# Fitting a nanobody to a DUF302 protein

The site on this DUF302 domain-containing protein from Burkholderiaceae poses a mixed chemical problem. A largely nonpolar helical surface lies beside an arginine and a lysine, so a binder has to cover hydrocarbon without stranding those charges away from water.

The target sequence: MTAQAQNTPHPARTQSLPSRHDFATTVARLKDALASRGLTLFADIDQSAAAEQAGTSLRPTRLFLFGNPKGGTPAMQANPHAAIELPLRAVVWEDDRGATHIDYQDAAGVLSGEYGLQPALVAPLATIRTLLEGVAGNA

The starting nanobody (VHH): QVQLQESGGGLVQAGGSLRLSCAVSGISVSIAFMYWYRQAPGKQRELVAIIVDSGDTAYADSAKGRFTISRDNTKNTVYLQMDNLKPEDTAVYYCNADLDFIDYWGQGTQVTVSS

Co-folded model of the target and the binder:
Amino acid sequence: MTAQAQNTPHPARTQSLPSRHDFATTVARLKDALASRGLTLFADIDQSAAAEQAGTSLRPTRLFLFGNPKGGTPAMQANPHAAIELPLRAVVWEDDRGATHIDYQDAAGVLSGEYGLQPALVAPLATIRTLLEGVAGNA
Amino acid sequence: QVQLQESGGGLVQAGGSLRLSCAVSGISVSIAFMYWYRQAPGKQRELVAIIVDSGDTAYADSAKGRFTISRDNTKNTVYLQMDNLKPEDTAVYYCNADLDFIDYWGQGTQVTVSS
Repeated sequence: MTAQAQNTPHPARTQSLPSRHDFATTVARLKDALASRGLTLFADIDQSAAAEQAGTSLRPTRLFLFGNPKGGTPAMQANPHAAIELPLRAVVWEDDRGATHIDYQDAAGVLSGEYGLQPALVAPLATIRTLLEGVAGNA
Repeated sequence: QVQLQESGGGLVQAGGSLRLSCAVSGISVSIAFMYWYRQAPGKQRELVAIIVDSGDTAYADSAKGRFTISRDNTKNTVYLQMDNLKPEDTAVYYCNADLDFIDYWGQGTQVTVSS
């Protein structure tokens, strides 16, 4: 057993929330939350399944690419290089103790800080935190 | 229910000014992200300006230095002051509110800038 998943460093660009729910429930709640807000799910990538097909293993890990079609376009119009940072992304993953976590990108901070975008232009992207806190069951 | 109603559009000569208003009911302009968009004939709708809940603003390059977004929380109204207008500013201008990823749109107001 390694305890490194919970204590492993992550860059400031990545935020991490513990989920009160198991892996499958967290995934279902995430998809429901996106749908209820009209956010588009562009990709659902099962990294565990991909590892198994490659002859190796990874604890449950799912990568979601999602967004508001209106929300990302202004950033990419202002700086086309920003397109590599969009759409929004979150990872639901299970640690070695069976606890579930949600990692997501601080997109507003990345875009304003690293791509020189006006903070107000990208500030609406920061509201994903509240949506993901609800998914995780955090009060 | 949430409603956004734009006004203040019209015909103006190049170099002139217009002030658009967006009267909002059903949500507070102080807690939503408020936007002006425009759509010229044959073109896609494009962002012009945003005022966020803190009052900070941002502008598309085509608007910087000429347009100013503002709001009056007591009237629950958002404004777009447009100065030094050019024929390429001719478009339908739309007010938009985003609250928790839910978008609300007005019906739009026509701005026509003649040379």

All structures and all gains or losses in binding described here are computed, and none has been checked by experiment. Residues are numbered sequentially along each chain, not by an antibody scheme.

At the outset, the binder's CDR1 and CDR2 cover the target from Q118 to T127. CDR3 reaches target R37 and the nonpolar residues nearby, and joins the framework around target K70. Each variant is made from the parent sequence, meaning the best design so far.

## CDR3 and the surface around target R37

The first variant changes I to K at position 102, where the isoleucine has no lasting contact with the target. This is predicted to improve binding, and K102 enters the parent sequence. The lysine finds no steady partner either, so contacts do not explain the gain.

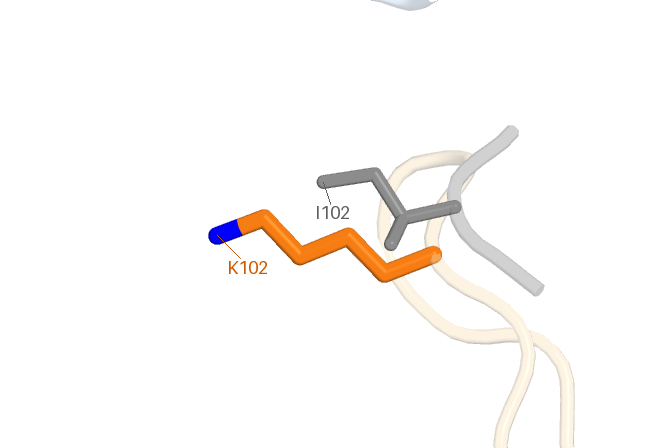
I to K at position 102, with the old side chain gray and the new one orange; target residues, blue in close-ups, are too distant to appear here. These views use one predicted model apiece and draw its polar contacts as dashes; the description keeps to bonds found in a majority of the models.

Next come N to Y at position 96 and F to N at position 101. N96 hydrogen-bonds to target K70, while F101 lies against target R37, L39, T127, I128 and L131. The pair is expected to hurt and is dropped. Y96 makes no stable contact, and N101 only grazes R37 and L39. Either the lost hydrogen bond or the lost nonpolar packing could be responsible.

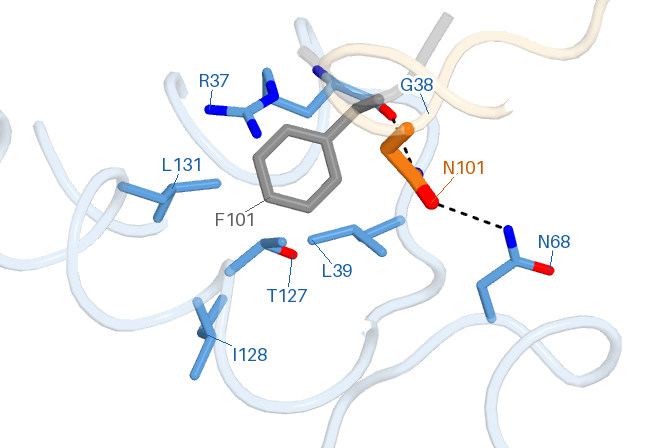
F to N at position 101, with target R37, L39, T127, I128 and L131.

Changing D to I at position 100 replaces an aspartate that, in this parent sequence, only brushes target R37. The prediction is impaired binding, so D100 stays. The isoleucine reaches target T127 and T130, but binder F101 loses T127, which suggests that the neighbours compete for that surface in this setting.

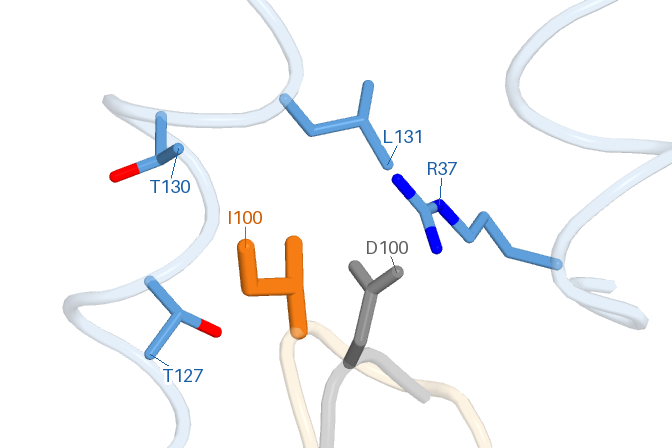
D to I at position 100, with target R37, T127, T130 and L131.

One residue back, L to I at position 99 alters a leucine with no consistent target contact. Predicted binding is about the same, and the edit is not kept. The isoleucine likewise stays clear of the target.

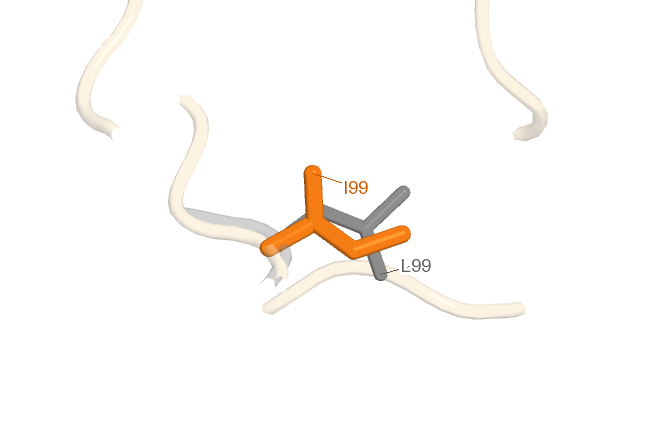
L to I at position 99, with no target residue near enough to draw.

## Around target K70 and R37

The next variant combines Y to W at position 35 with D to E at position 98. Both old residues skim target K70, and Y35, in CDR1, also skims P124. Together the edits are expected to help, and both are carried forward. W35 rests against target K70 and P74, and E98 forms a salt bridge with K70. Plausibly the wider ring covers the lysine's hydrocarbon stem while the longer acid reaches its charged tip, though neither edit is tested alone. Binder D100 and K102 also settle against target R37 and F101 gains target L88, while binder F33 loses T127.

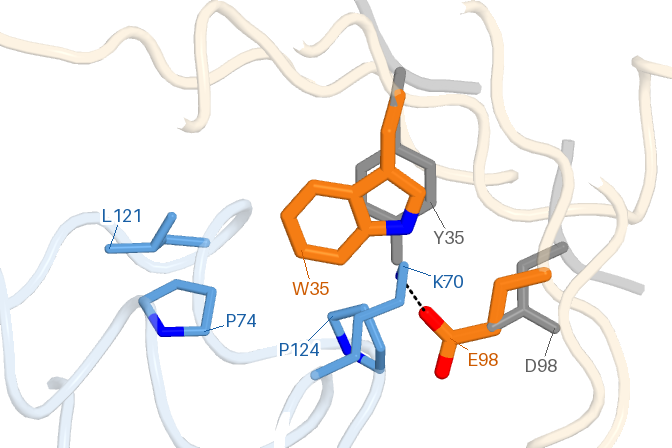
Y to W at position 35 and D to E at position 98, with target K70, P74, L121 and P124.

E to D at position 98 and D to F at position 100 alter two salt-bridging residues, paired with target K70 and R37 respectively. This variant is predicted to impair binding and is set aside. D98 still bridges to K70, so reach alone cannot be the whole story at that position. F100 contacts target R37, T127, T130 and L131 and makes a backbone hydrogen bond to R37. Those gains may not repay the loss of the R37 salt bridge and of binder F101's contact with target L88.

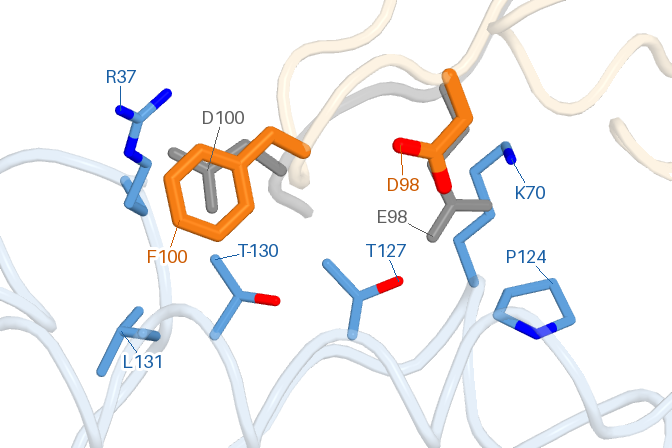
D to F at position 100 and E to D at position 98, with target R37, K70, T127, T130 and L131.

## The CDR2 rim and the CDR3 contacts

In CDR2, D to E at position 56 lengthens an acid that just reaches target A120. No real change in binding is predicted, and D56 remains. The glutamate's contact is equally faint, as one might expect at the rim of an interface.

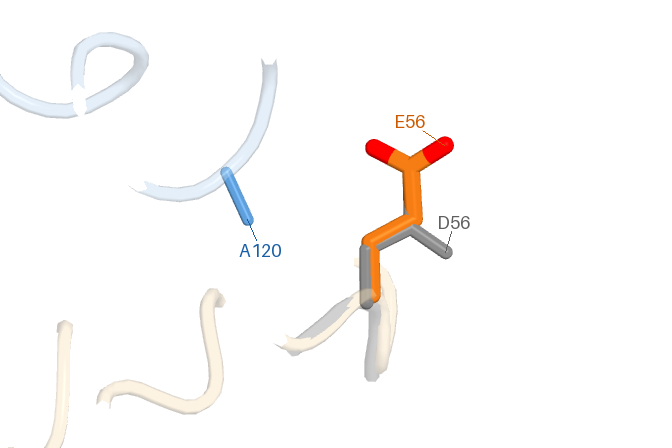
D to E at position 56, with target A120.

Back in CDR3, D to E at position 100 accompanies F to D at position 101. D100 holds the salt bridge to target R37, and F101 sits among target R37, L39, L88, T127, I128 and L131. The edits are expected to hurt, and neither is retained. E100 still leans on R37, but the salt bridge passes to D101, which otherwise contacts only L39. A small, charged carboxylate is probably a poor substitute for a ring against leucines and isoleucine.

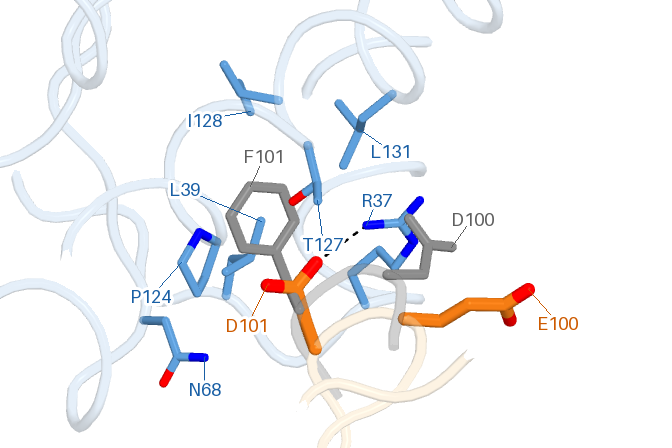
F to D at position 101 and D to E at position 100, with target R37, L39, T127, I128 and L131.

Another variant pairs T to W at position 57 with E to Q at position 98. T57 lightly touches target Q118 and A120, and E98 pairs with target K70. Binding is predicted to suffer, leaving the parent sequence as it is. For all its size, W57 adds no contact, and Q98 merely grazes target K70 and P124. The missing charge is the likelier cause, although a cost from the tryptophan cannot be excluded.

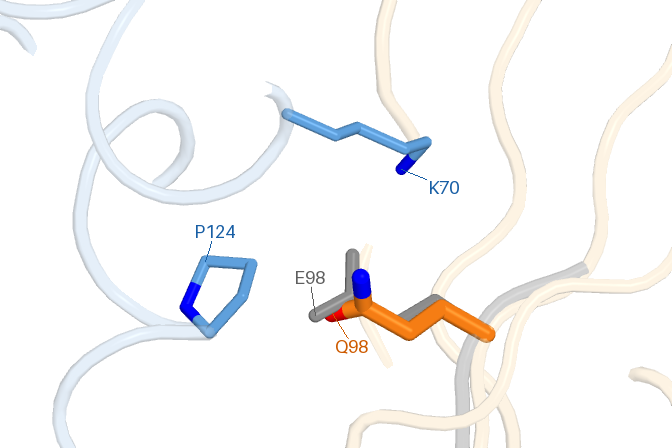
E to Q at position 98, with target K70 and P124.

F to M at position 101 and D to H at position 103 replace the ring in the nonpolar patch and the other acid bridging to target K70. The combination is predicted to impair binding and is discarded. M101 keeps target L39, T127 and L131 but loses R37, L88 and I128. H103 only brushes target N68 and G71, and binder E98 loses its salt bridge as well. Thinner packing and an uncompensated lysine could both contribute.

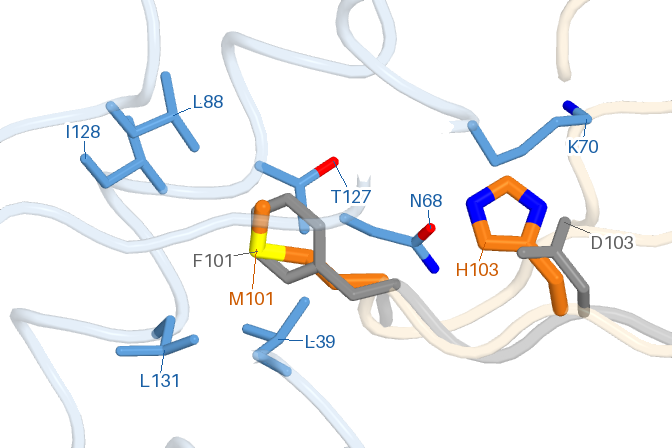
F to M at position 101 and D to H at position 103, with target L39, N68, K70, L88, I128 and L131.

D to Y at position 100 and K to Y at position 102 change two residues lying against target R37, the aspartate through a salt bridge. This is expected to hurt badly, and the parent sequence stands. Both tyrosines contact R37. Y100 also hydrogen-bonds to it and reaches target T127, T130 and L131, while Y102 hydrogen-bonds to the backbone of target S36. The lost charges may matter, but these contacts do not explain so large a penalty.

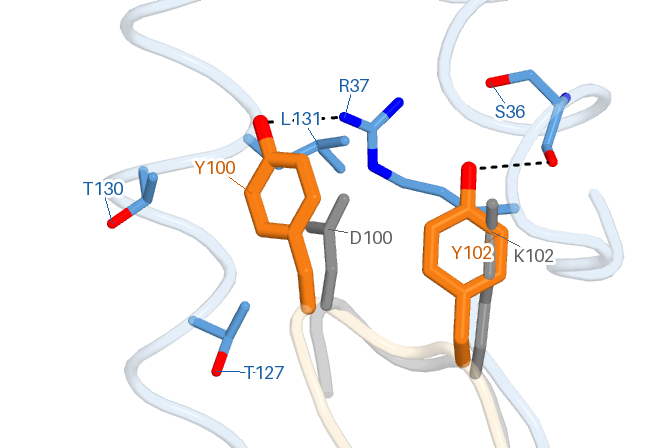
D to Y at position 100 and K to Y at position 102, with target S36, R37, T127, T130 and L131.

L to I at position 99 now returns on the updated parent sequence, where the leucine still lacks a steady partner. Predicted binding again hardly moves, and L99 stays. The isoleucine picks up no lasting contact.

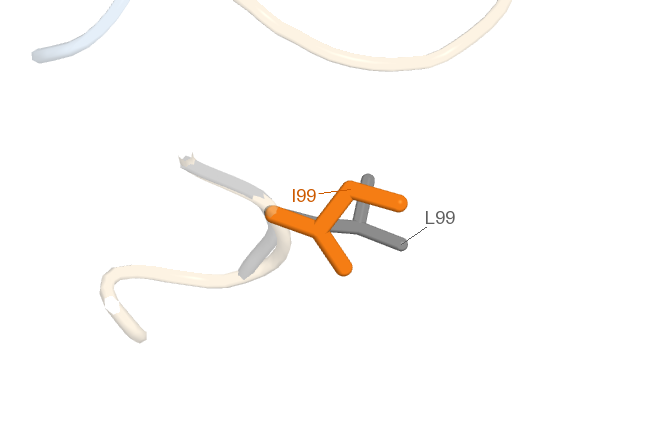
L to I at position 99, with no target residue within drawing range.

D to Q at position 100 and D to M at position 103 neutralize acids that pair with target R37 and K70. The variant is expected to hurt and goes no further. Q100 makes only glancing contacts, and M103 lies along K70 without being able to balance its charge. Binder W35 also loses target P74, and binder K102 loses R37. The missing salt bridges offer the simplest explanation, though their shares cannot be separated.

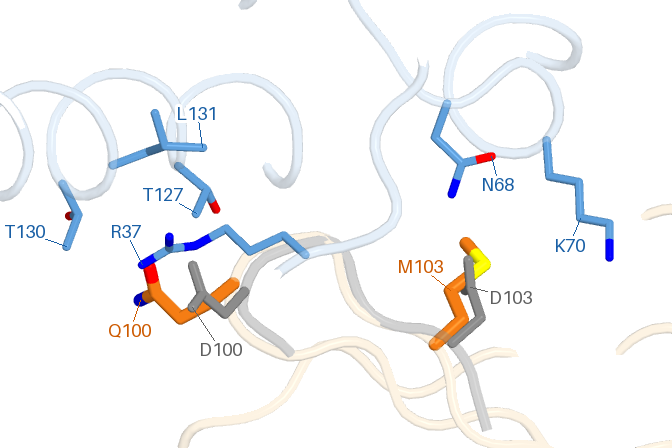
D to Q at position 100 and D to M at position 103, with target R37, N68, K70, T127, T130 and L131.

## Along the target from A120 to L131

V to F at position 52 enlarges a CDR2 residue that sits against target A120. It is predicted to impair binding severely and is rejected. The complex can no longer be modelled reliably, so there are no new contacts to read. Most likely the helix is too close to leave room for a phenyl ring.

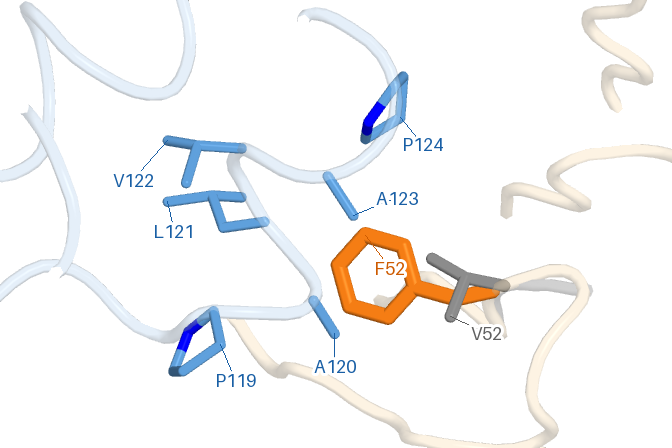
V to F at position 52, laid onto the parent sequence's pose, with target P119 through P124.

The following variant has V to A at position 52 and D to I at position 100, replacing the valine on target A120 and the aspartate paired with target R37. Binding is predicted to improve, and both edits join the parent sequence. A52 still contacts A120. I100 makes a backbone hydrogen bond to R37 and lies against target R37, T127, T130 and L131. Elsewhere, binder F33 regains T127, W35 trades target P74 for P124, and binder Y37 hydrogen-bonds to the backbone of target K70.

The same isoleucine is unfavorable as a lone edit in the earlier background. Perhaps alanine lets the binder seat differently, but W35 and E98 have also arrived since then, so the credit cannot go to A52 alone.

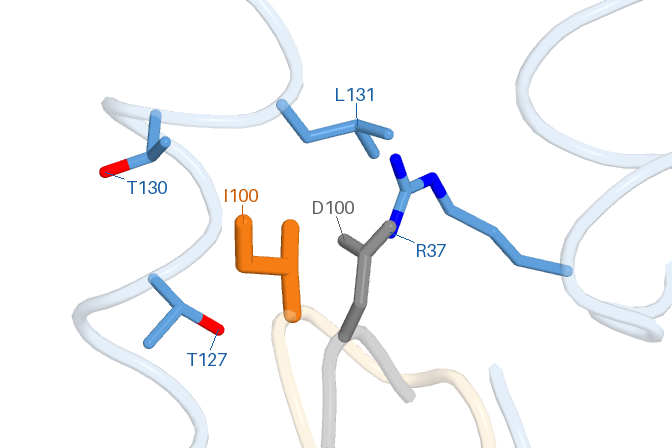
D to I at position 100, beside target R37, T127, T130 and L131.

T to S at position 57 and L to I at position 99 both affect marginal contacts, T57 with target Q118 and A120, and L99 now with target R37. The pair is expected to help, and both are kept. S57 stays peripheral, I99 gains a backbone hydrogen bond to R37, and binder I50 reaches target L121. Because these gains involve the main chain and an unedited residue, an adjustment of the loops seems likely. I99 alone is neutral in earlier backgrounds, so the benefit may come from S57 or from the new surroundings.

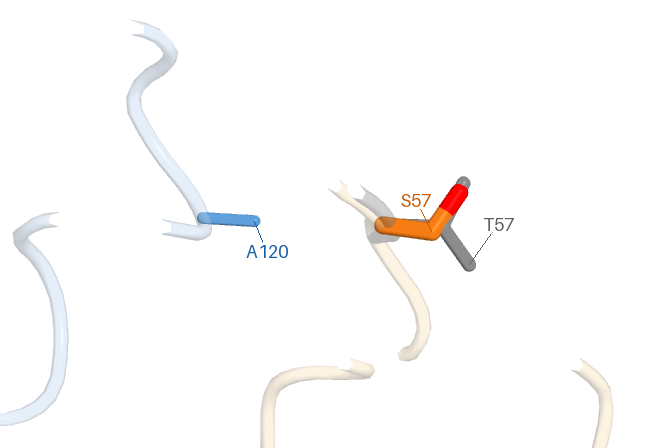
T to S at position 57, with target A120.

F to W at position 33 comes with A to F at position 52. F33 covers target A123, P124 and T127, and A52 meets target A120. The prediction is greatly impaired binding, and neither edit is adopted. No trustworthy arrangement of the complex emerges. Since F52 has that effect by itself, crowding there is a plausible cause, and little can be concluded about W33.

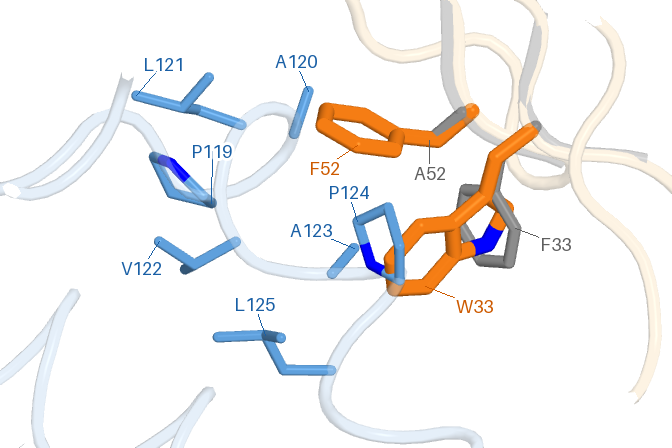
F to W at position 33 and A to F at position 52, laid onto the parent sequence's pose, with target P119 through L125.

## The whole interface

The best design carries W35, A52, S57, E98, I99, I100 and K102. It is predicted to bind far better than the start, and its interface is modelled with confidence.

Its sequence: QVQLQESGGGLVQAGGSLRLSCAVSGISVSIAFMWWYRQAPGKQRELVAIIADSGDSAYADSAKGRFTISRDNTKNTVYLQMDNLKPEDTAVYYCNAEIIFKDYWGQGTQVTVSS

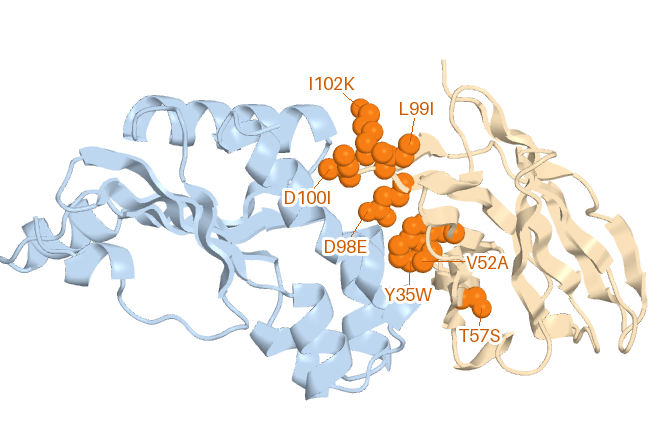
The final complex, with the target pale blue, the binder pale orange and the side chains that differ from the start as orange spheres.

The predictions favor a phenylalanine at binder position 101, set among target L39, L88, L125, I128 and L131. Around target K70 they favor acids at binder positions 98 and 103, supported by a hydrogen bond from N96 and the rings of Y37 and W105. Along the helix, they favor a small side chain at position 52 facing target A120, with binder F33, W35 and I50 covering target P124, and A58 and the Y59 backbone meeting target Q118.

Near target R37 the preference depends on context. Lysine is favored at binder position 102, whereas isoleucine at 100 is favored only in designs that also carry A52, W35 and E98. The predictions argue against a bulky ring at 52, and against combinations that put aromatics at 100, replace F101 or neutralize the acids around target K70.